The target is an AMMECR1 domain-containing protein from unclassified Candidatus Gracilibacteria, possibly a single domain of it.

Target sequence: MISIAKQVIEYFAKTGKKISIIDLKIDDKTMINEKINCFVTVYLKGEVRGSAGNIKELKDNAIEEIIENTIAAISKDARFQPVSPAEANELKIRIDKISDRTLLKDKSIKTLDPTKVGVIAIKNSYEKMACILPNINPKLLSGEDFINVLKEKLQEPKFNENEYIIYEIKTEVFTSY

Starting 65-residue minibinder: MRRRRPSAPLSKALERLVLKFLASPPEEDDDTWEFDPDSPLAKELKGVTKEQFKRAYRRFLHVRS

Co-folded model of the target and the binder:
Amino acid sequence: MISIAKQVIEYFAKTGKKISIIDLKIDDKTMINEKINCFVTVYLKGEVRGSAGNIKELKDNAIEEIIENTIAAISKDARFQPVSPAEANELKIRIDKISDRTLLKDKSIKTLDPTKVGVIAIKNSYEKMACILPNINPKLLSGEDFINVLKEKLQEPKFNENEYIIYEIKTEVFTSY
Amino acid sequence: MRRRRPSAPLSKALERLVLKFLASPPEEDDDTWEFDPDSPLAKELKGVTKEQFKRAYRRFLHVRS
């Protein structure tokens, strides 16, 4: 997974174009038949530089999902300008493969451990959402920290869980570092 | 393709459709999600392609650290 993302970043930084599957060096070709949901996060000098993912399948195989999510992470994260060619070789890469997504029922986000699980919050009106990956930030240590981050991400000074559809997520993590 | 009378901005209705899709539970059978052109919301979005839906979808999924 990491090797694919590195090749995508390098090619996109040099050309501005999406690399074709045919031009990828793929050690594990069984990924062509595998379907995944994943998030690609890139870091520059220890800070998040971009992220993107999918929680429901949009592509026929894992390789296409990684290609699309990597390009989105480096060029379509509205918080940041697109990654420049000069930055491309300095990026550290994290890929989260979603292994479980379960509706949170009969308990509060406050009971969750951010070092072990993440959350997806989608407003019942279907107007906004937020996603927090498991163990993504060393300052995120309690369920109360989840609430504080969600208030900011959702622009909800008073976050009411009853107005949201909440999923707990688990991921398998791959890193370039 | 016909008598198009957009009553609301296409991107707003498309965004709600995307988030409604994302909010649904994991499928018991996960063999495919298919854009349903006959759903009530999709009928209001006449002319929306699967590719337009996919582009809108990717705008909502980024991680803040």

The target's site spans strands bearing Gly53, Arg101 and Met129, loops around Lys56 and Tyr126, and a helix bearing Glu65 and Asn69. All structures and outcomes here are computed, and none is measured. Each candidate mutates the baseline, the best binder so far, which carries forward until beaten.

## Candidate 1

Binder Phe21 touches target Lys56, Pro26 meets target Arg101, Arg58 pairs with target Glu65, and His62 makes little contact. Would a variant with F21A, P26F, R58E and H62F be predicted to beat the baseline?

Result: Probably not; it falls short. No reliable pose emerges, though reversing the charge beside target Glu65 may contribute.

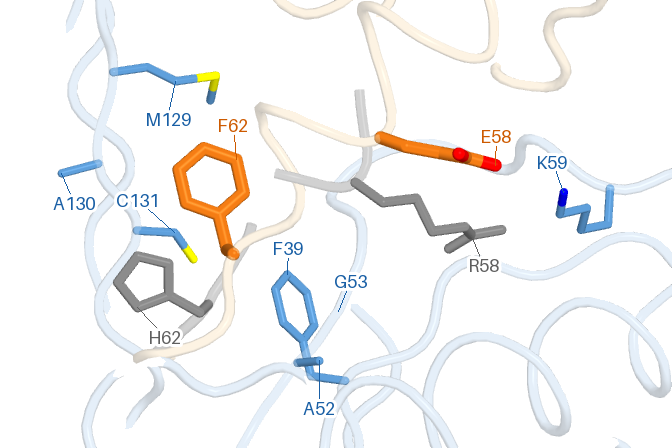
H62F and R58E with target Phe39, Lys59 and Met129, showing old side chains in gray, new in orange and target residues in blue. The close-ups each come from a single predicted structure, whose polar contacts are dashed; a bond that most other predictions lack is treated as absent in the text.

## Candidate 2

Binder Lys20 rests on target Tyr126, Ser24 and Tyr57 hydrogen-bond to target Lys56, and Lys54 lies near target Lys59. Could K20D, S24K, K54E and Y57W boost predicted affinity?

Result: No, they likely reduce it greatly. The binder cannot be placed with confidence, so contacts offer no explanation.

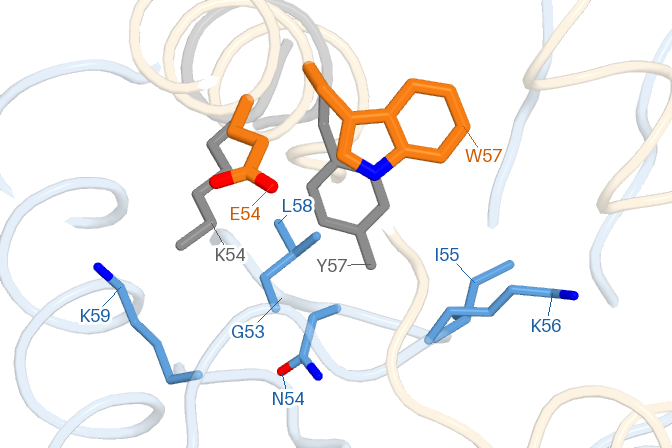
Y57W and K54E, laid onto the earlier pose, with target Lys56, Leu58 and Lys59.

## Candidate 3

Binder Tyr57 and Leu61 lie against target Asn54, His62 grazes the surface, and Val63 has no steady partner. What is the expected impact of Y57L, L61G, H62R and V63F on binding?

Result: Strongly positive, most likely, and all four enter the baseline. The pose shifts. Binder Phe63 settles against target Phe39, Ile55, Met129 and Cys131, pairing backbones with Gly53. Binder Arg62 forms a salt bridge with target Glu65 and a hydrogen bond to Asn69. Covering a hydrophobic patch and pairing charges plausibly drive the gain, while the smaller Leu57 and Gly61 may let the binder's tail rearrange.

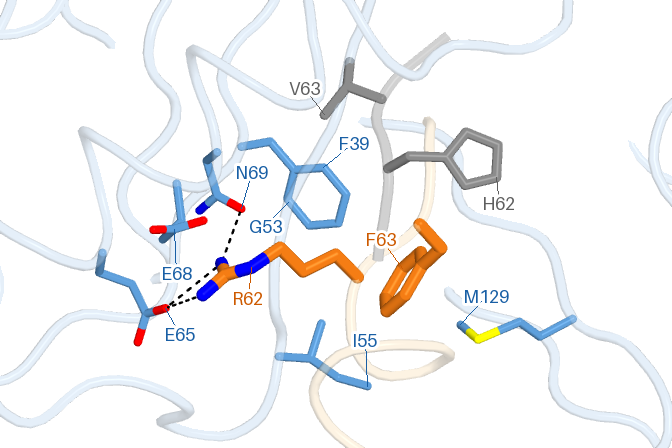
H62R and V63F, with the old binder laid onto the new pose, near target Phe39, Glu65 and Met129.

## Candidate 4

Binder Arg62 engages target Leu58, Glu65, Glu68 and Asn69. If built, would the R62K variant be expected to outbind the baseline?

Result: Probably not; it falls short. Lysine hydrogen-bonds to target Asn54 and Asn69 but loses the salt bridge. Positive charge alone seems insufficient without arginine's reach and broad guanidinium group.

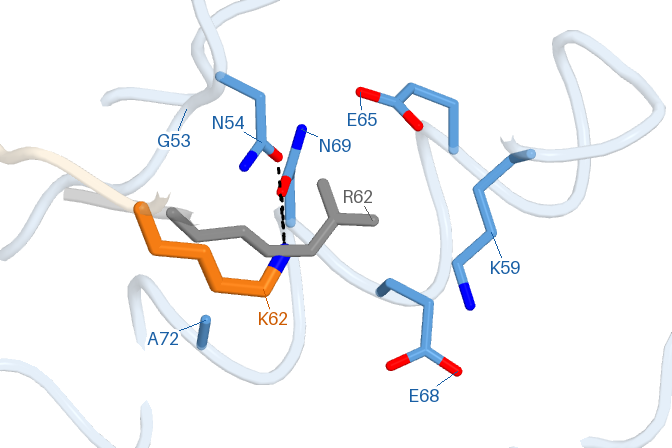
R62K with target Asn54, Glu65 and Asn69.

## Candidate 5

Binder Leu19 lines the target's Tyr126 loop, Leu22 meets target Ile55, Glu27 grazes target Lys56, and Arg62 pairs with target Glu65. Could L19Y, L22F, E27Q and R62N strengthen modelled binding?

Result: No, they likely weaken it sharply. Both aromatic replacements keep the old contacts, but binder Asn62 only skims the target, making the lost arginine interactions the leading suspect.

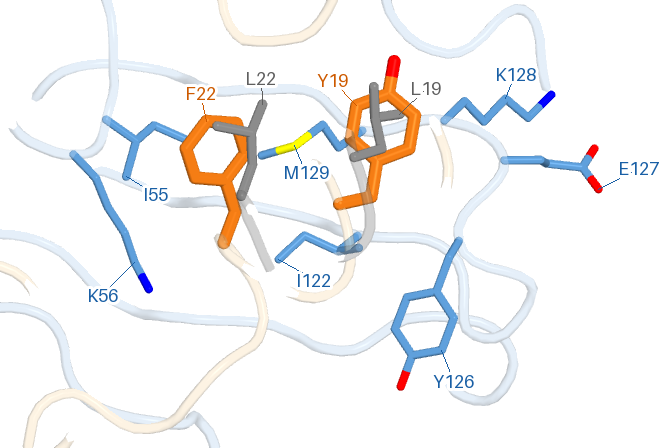
L19Y and L22F with target Ile55, Tyr126 and Met129.

## Candidate 6

Binder Pro26 rests on target Arg101, while binder Asp31, Trp33 and Leu57 make little or no contact. How are P26D, D31S, W33Y and L57F predicted to affect binding?

Result: Negatively, most likely. Binder Asp26 pairs with target Arg101 and both new rings meet target Leu58, but binder Arg62 loses its salt bridge. That loss may outweigh the additions.

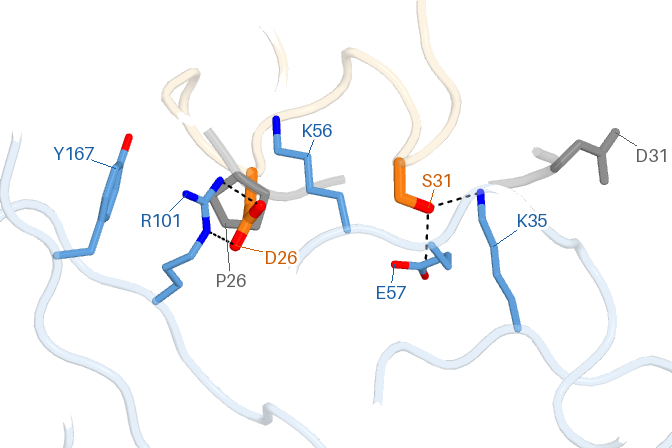
P26D and D31S with target Lys35, Glu57 and Arg101.

## Candidate 7

Binder Arg64 forms a salt bridge with target Asp77 and lies against the like-charged target Arg79. Would R64P be predicted to beat the baseline?

Result: Most likely, yes, and it is carried forward. Proline touches the target only lightly, so the benefit may come from relieving repulsion or stiffening the tail.

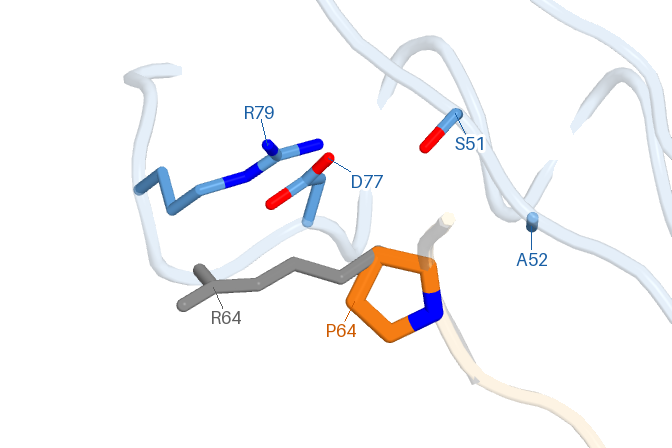
R64P with target Asp77 and Arg79.

## Candidate 8

Binder Leu19 meets target Tyr126, Ser24 hydrogen-bonds to target Lys56, Leu57 grazes target Leu58, and Arg62 pairs with target Glu65. Could L19Y, S24N, L57F and R62K raise computed affinity?

Result: No, it likely drops steeply. Binder Asn24 keeps none of serine's hydrogen bonds, and Lys62 again lacks the salt bridge. Both losses probably contribute.

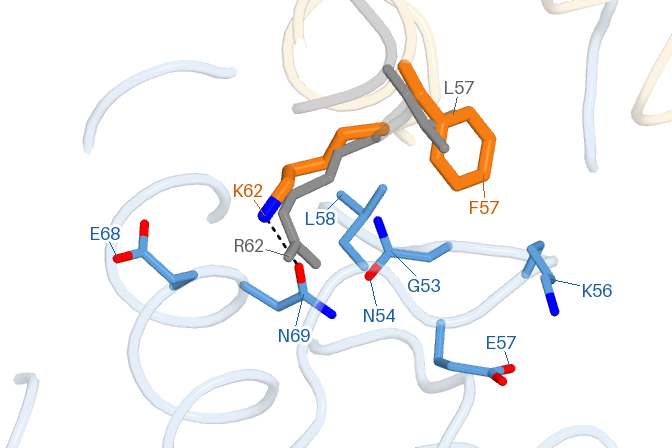
R62K and L57F with target Lys56, Leu58 and Asn69.

## Candidate 9

Binder Lys20 touches target Tyr126, Phe21 and Leu22 meet target Lys56, and Phe63 covers the hydrophobic patch. What do K20M, F21E, L22E and F63D do to predicted binding?

Result: They most likely harm it severely. No dependable pose is found, but putting carboxylates against nonpolar surface would be expected to carry a heavy desolvation cost.

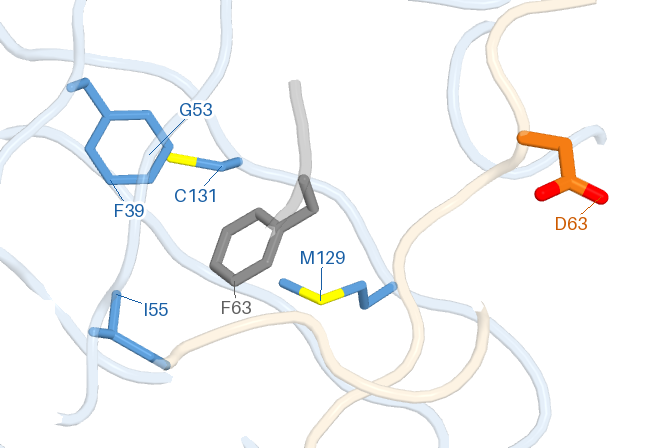
F63D, laid onto the earlier pose, with target Phe39, Ile55 and Met129.

## Candidate 10

Binder Phe21 and Ser24 contact target Lys56, Leu57 brushes target Leu58, and Ser65 hydrogen-bonds to target Ser51. Would F21H, S24L, L57V and S65H be expected to improve on the baseline?

Result: Probably not; the candidate falls short. Binder His65 reaches target Thr41 and Ile136, but several hydrogen bonds to target Lys56 vanish, including the one from binder Ser24's hydroxyl. That may explain the setback.

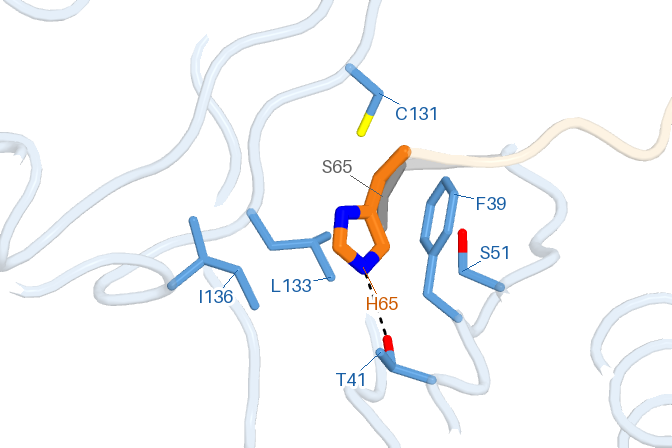
S65H with target Phe39, Thr41 and Ile136.

## Candidate 11

Binder Phe21 and Ser24 meet target Lys56, while binder Phe63 and Ser65 share target Phe39 and Cys131. Could F21H, S24L, F63I and S65H boost modelled affinity?

Result: No, they likely reduce it. Binder Ile63 keeps the backbone bond to target Gly53 but misses Ile55 and Cys131. Reduced coverage and the missing hydroxyl at binder position 24 are plausible causes.

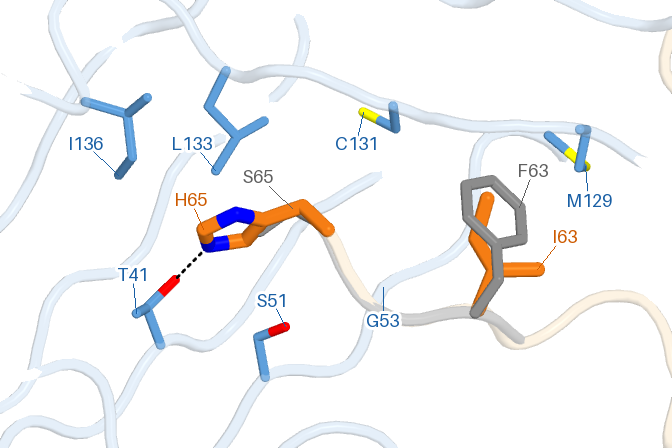
S65H and F63I with target Thr41, Gly53 and Cys131.

## Candidate 12

Binder Ser11 and Asp29 have no steady partners, Leu19 lines the target's Tyr126 loop, and Ser65 sits by target Phe39. How would you describe the predicted impact of S11E, L19R, D29T and S65H?

Result: Positive, most likely, and all four join the baseline. Binder Arg19 preserves leucine's packing and adds hydrogen bonds to the backbones of target Tyr126 and Glu127. Binder His65 hydrogen-bonds to target Thr41 and reaches Ile136. Either could help, though neither is tested alone and S65H also appears in two earlier losing candidates. The other two positions still lack steady contacts.

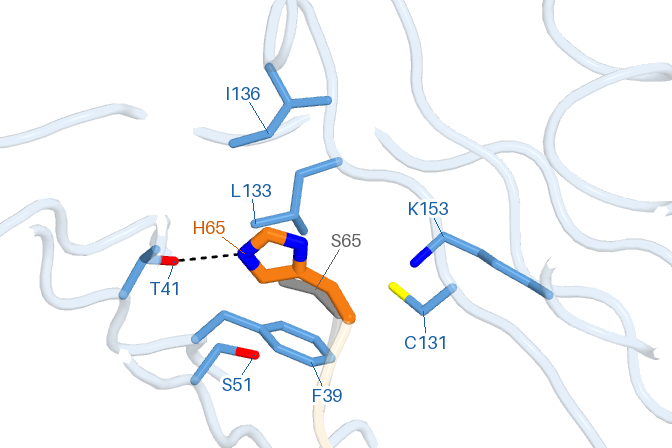
S65H with target Thr41, Ser51, Leu133 and Ile136.

## Candidate 13

Binder Arg19 bonds to the backbone of target Glu127, Ala23 sits against target Ile122, Arg62 pairs with target Glu65, and Pro64 skims the surface. Would R19E, A23R, R62K and P64Q be predicted to outdo the baseline?

Result: Probably not; the candidate falls far short and has no trustworthy pose. R62K is already unfavorable alone, and charge reversal at binder position 19 or crowding at 23 may compound it.

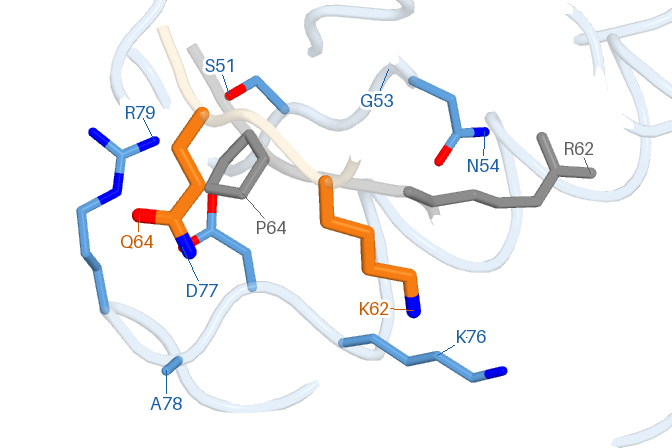
R62K and P64Q with target Asn54, Asp77 and Arg79.

## Candidate 14

Binder Arg16 and Lys20 lean on target Tyr126, Ser24 hydrogen-bonds to target Lys56 and Tyr167, and Pro26 meets target Arg101. Could R16Y, K20R, S24N and P26N tighten computed binding?

Result: No, it likely becomes much weaker. Binder Asn24 retains only a backbone bond to target Lys56, Asn26 disengages, and binder Pro25 and Glu28 lose their bonds to that lysine. Serine and proline may hold this loop in shape.

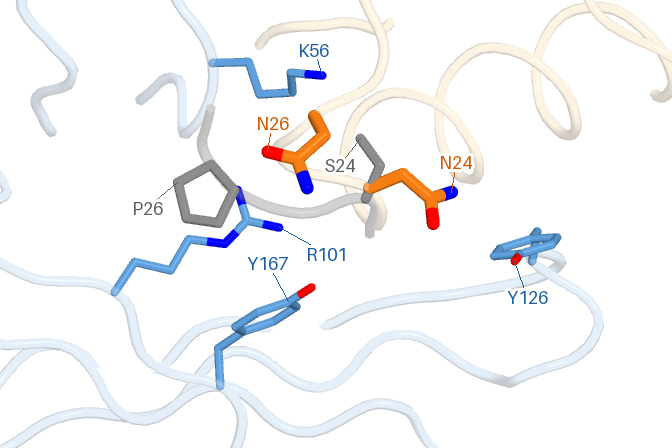
S24N and P26N with target Lys56, Arg101 and Tyr167.

## Candidate 15

Binder Arg19 engages the target's Tyr126 loop, Ala23 meets target Ile122, Pro64 grazes target Asp77, and His65 bonds to target Thr41. What effect on binding is expected from R19N, A23Y, P64Y and H65V?

Result: A strongly negative one, most likely. Both tyrosines find contacts, but hydrogen bonds to target Glu127 and Thr41 disappear. Binder Tyr23 takes over target Ile55 and Met129 from binder Leu22, suggesting that its bulk displaces its neighbor.

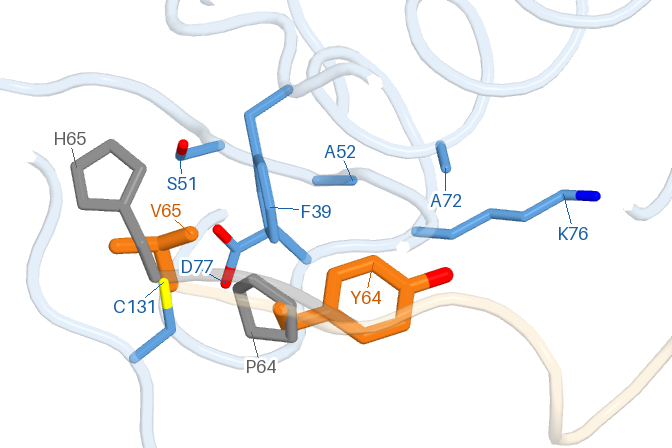
H65V and P64Y with target Phe39, Ser51 and Asp77.

## Candidate 16

Binder Arg16 touches target Tyr126, Leu22 and Ala23 meet target isoleucines, and Pro25's backbone bonds to target Lys56. Would R16M, L22Q, A23S and P25S be expected to beat the baseline?

Result: Probably not; the candidate trails far behind. Its placement is uncertain, but polar side chains at binder positions 22 and 23 may suit those isoleucines poorly.

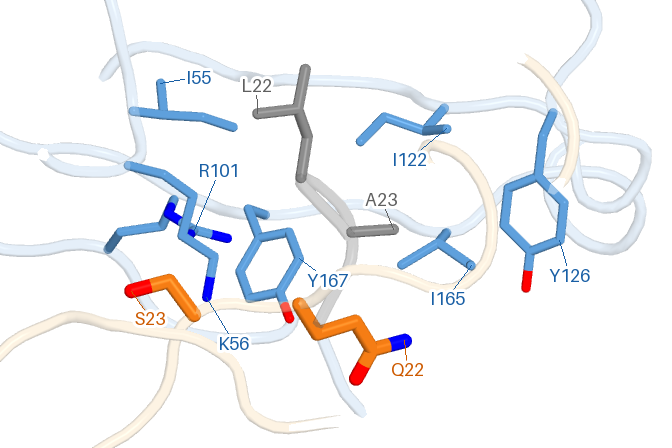
A23S and L22Q, laid onto the earlier pose, with target Ile55, Ile122 and Ile165.

## Candidate 17

Binder Arg16, Arg19 and Lys20 gather around target Tyr126, while binder Phe63 occupies the hydrophobic patch. Could R16N, R19W, K20M and F63M boost predicted affinity?

Result: No, they likely reduce it. Binder Asn16 makes only glancing contact, Trp19 lacks arginine's hydrogen bonds, and Met63 misses target Cys131. The remaining packing apparently cannot compensate.

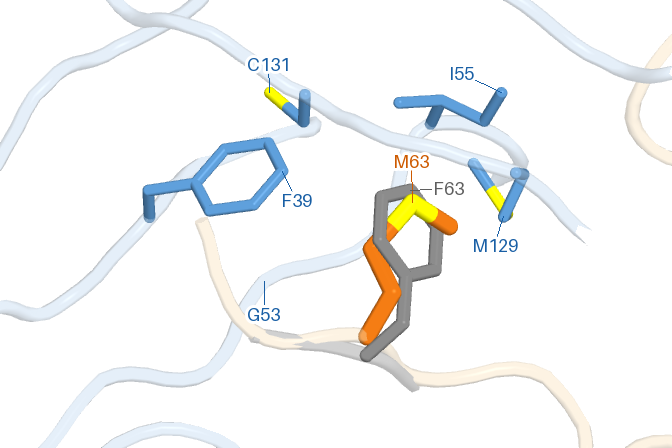
F63M with target Phe39, Met129 and Cys131.

## Candidate 18

Binder Arg19, Ser24 and His65 hydrogen-bond to target Tyr126, Lys56 and Thr41, respectively, and binder Pro64 brushes target Asp77. What is the modelled impact of R19L, S24A, P64E and H65F?

Result: Strongly negative, most likely. Those hydrogen bonds disappear, and binder Glu64 brings a negative charge beside target Asp77. Lost bonds and repulsion probably act together.

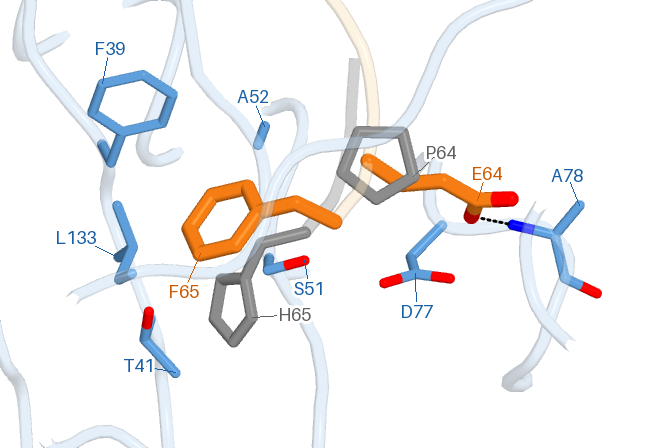
H65F and P64E with target Phe39, Thr41 and Asp77.

## What this target wants

Candidate 12 is the best overall and is predicted to bind far better than the start. It carries S11E, L19R, D29T, Y57L, L61G, H62R, V63F, R64P and S65H.

Final sequence: MRRRRPSAPLEKALERLVRKFLASPPEETDDTWEFDPDSPLAKELKGVTKEQFKRALRRFGRFPH

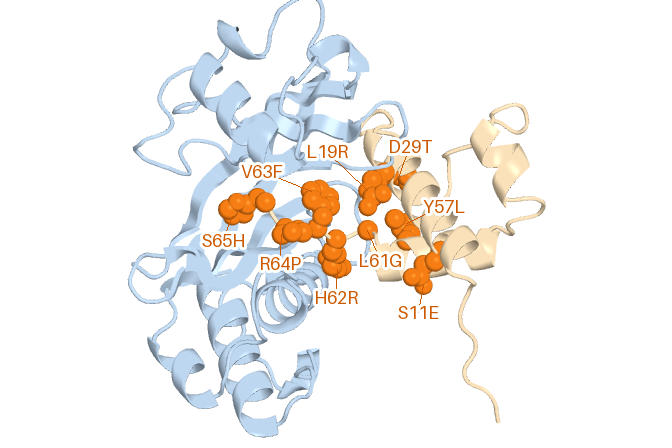
The final complex, with the target pale blue, the binder pale orange and side chains that differ from the start as orange spheres.

In the binder's tail, the predictions favor arginine at 62 to reach target Glu65, phenylalanine at 63 to cover the hydrophobic patch, proline at 64 beside the target's mixed charges, and histidine at 65 to combine packing with hydrogen bonding. Only the preferences at 62 and 64 rest on single mutations; the others are inferred from groups.

Along the binder's first helix and the following loop, they favor Arg19 bonding to the backbone of the target's Tyr126 loop, with binder Arg16 and Lys20 packed alongside. They also favor a nonpolar Leu22, a small Ala23, and a Ser24–Pro25–Pro26 stretch that meets target Lys56 and Arg101.

The predictions argue against shortening binder Arg62, placing charge at 64, making 22 or 63 polar, enlarging Ala23, or giving up the hydrogen bonds to target Lys56, even in exchange for extra contacts elsewhere.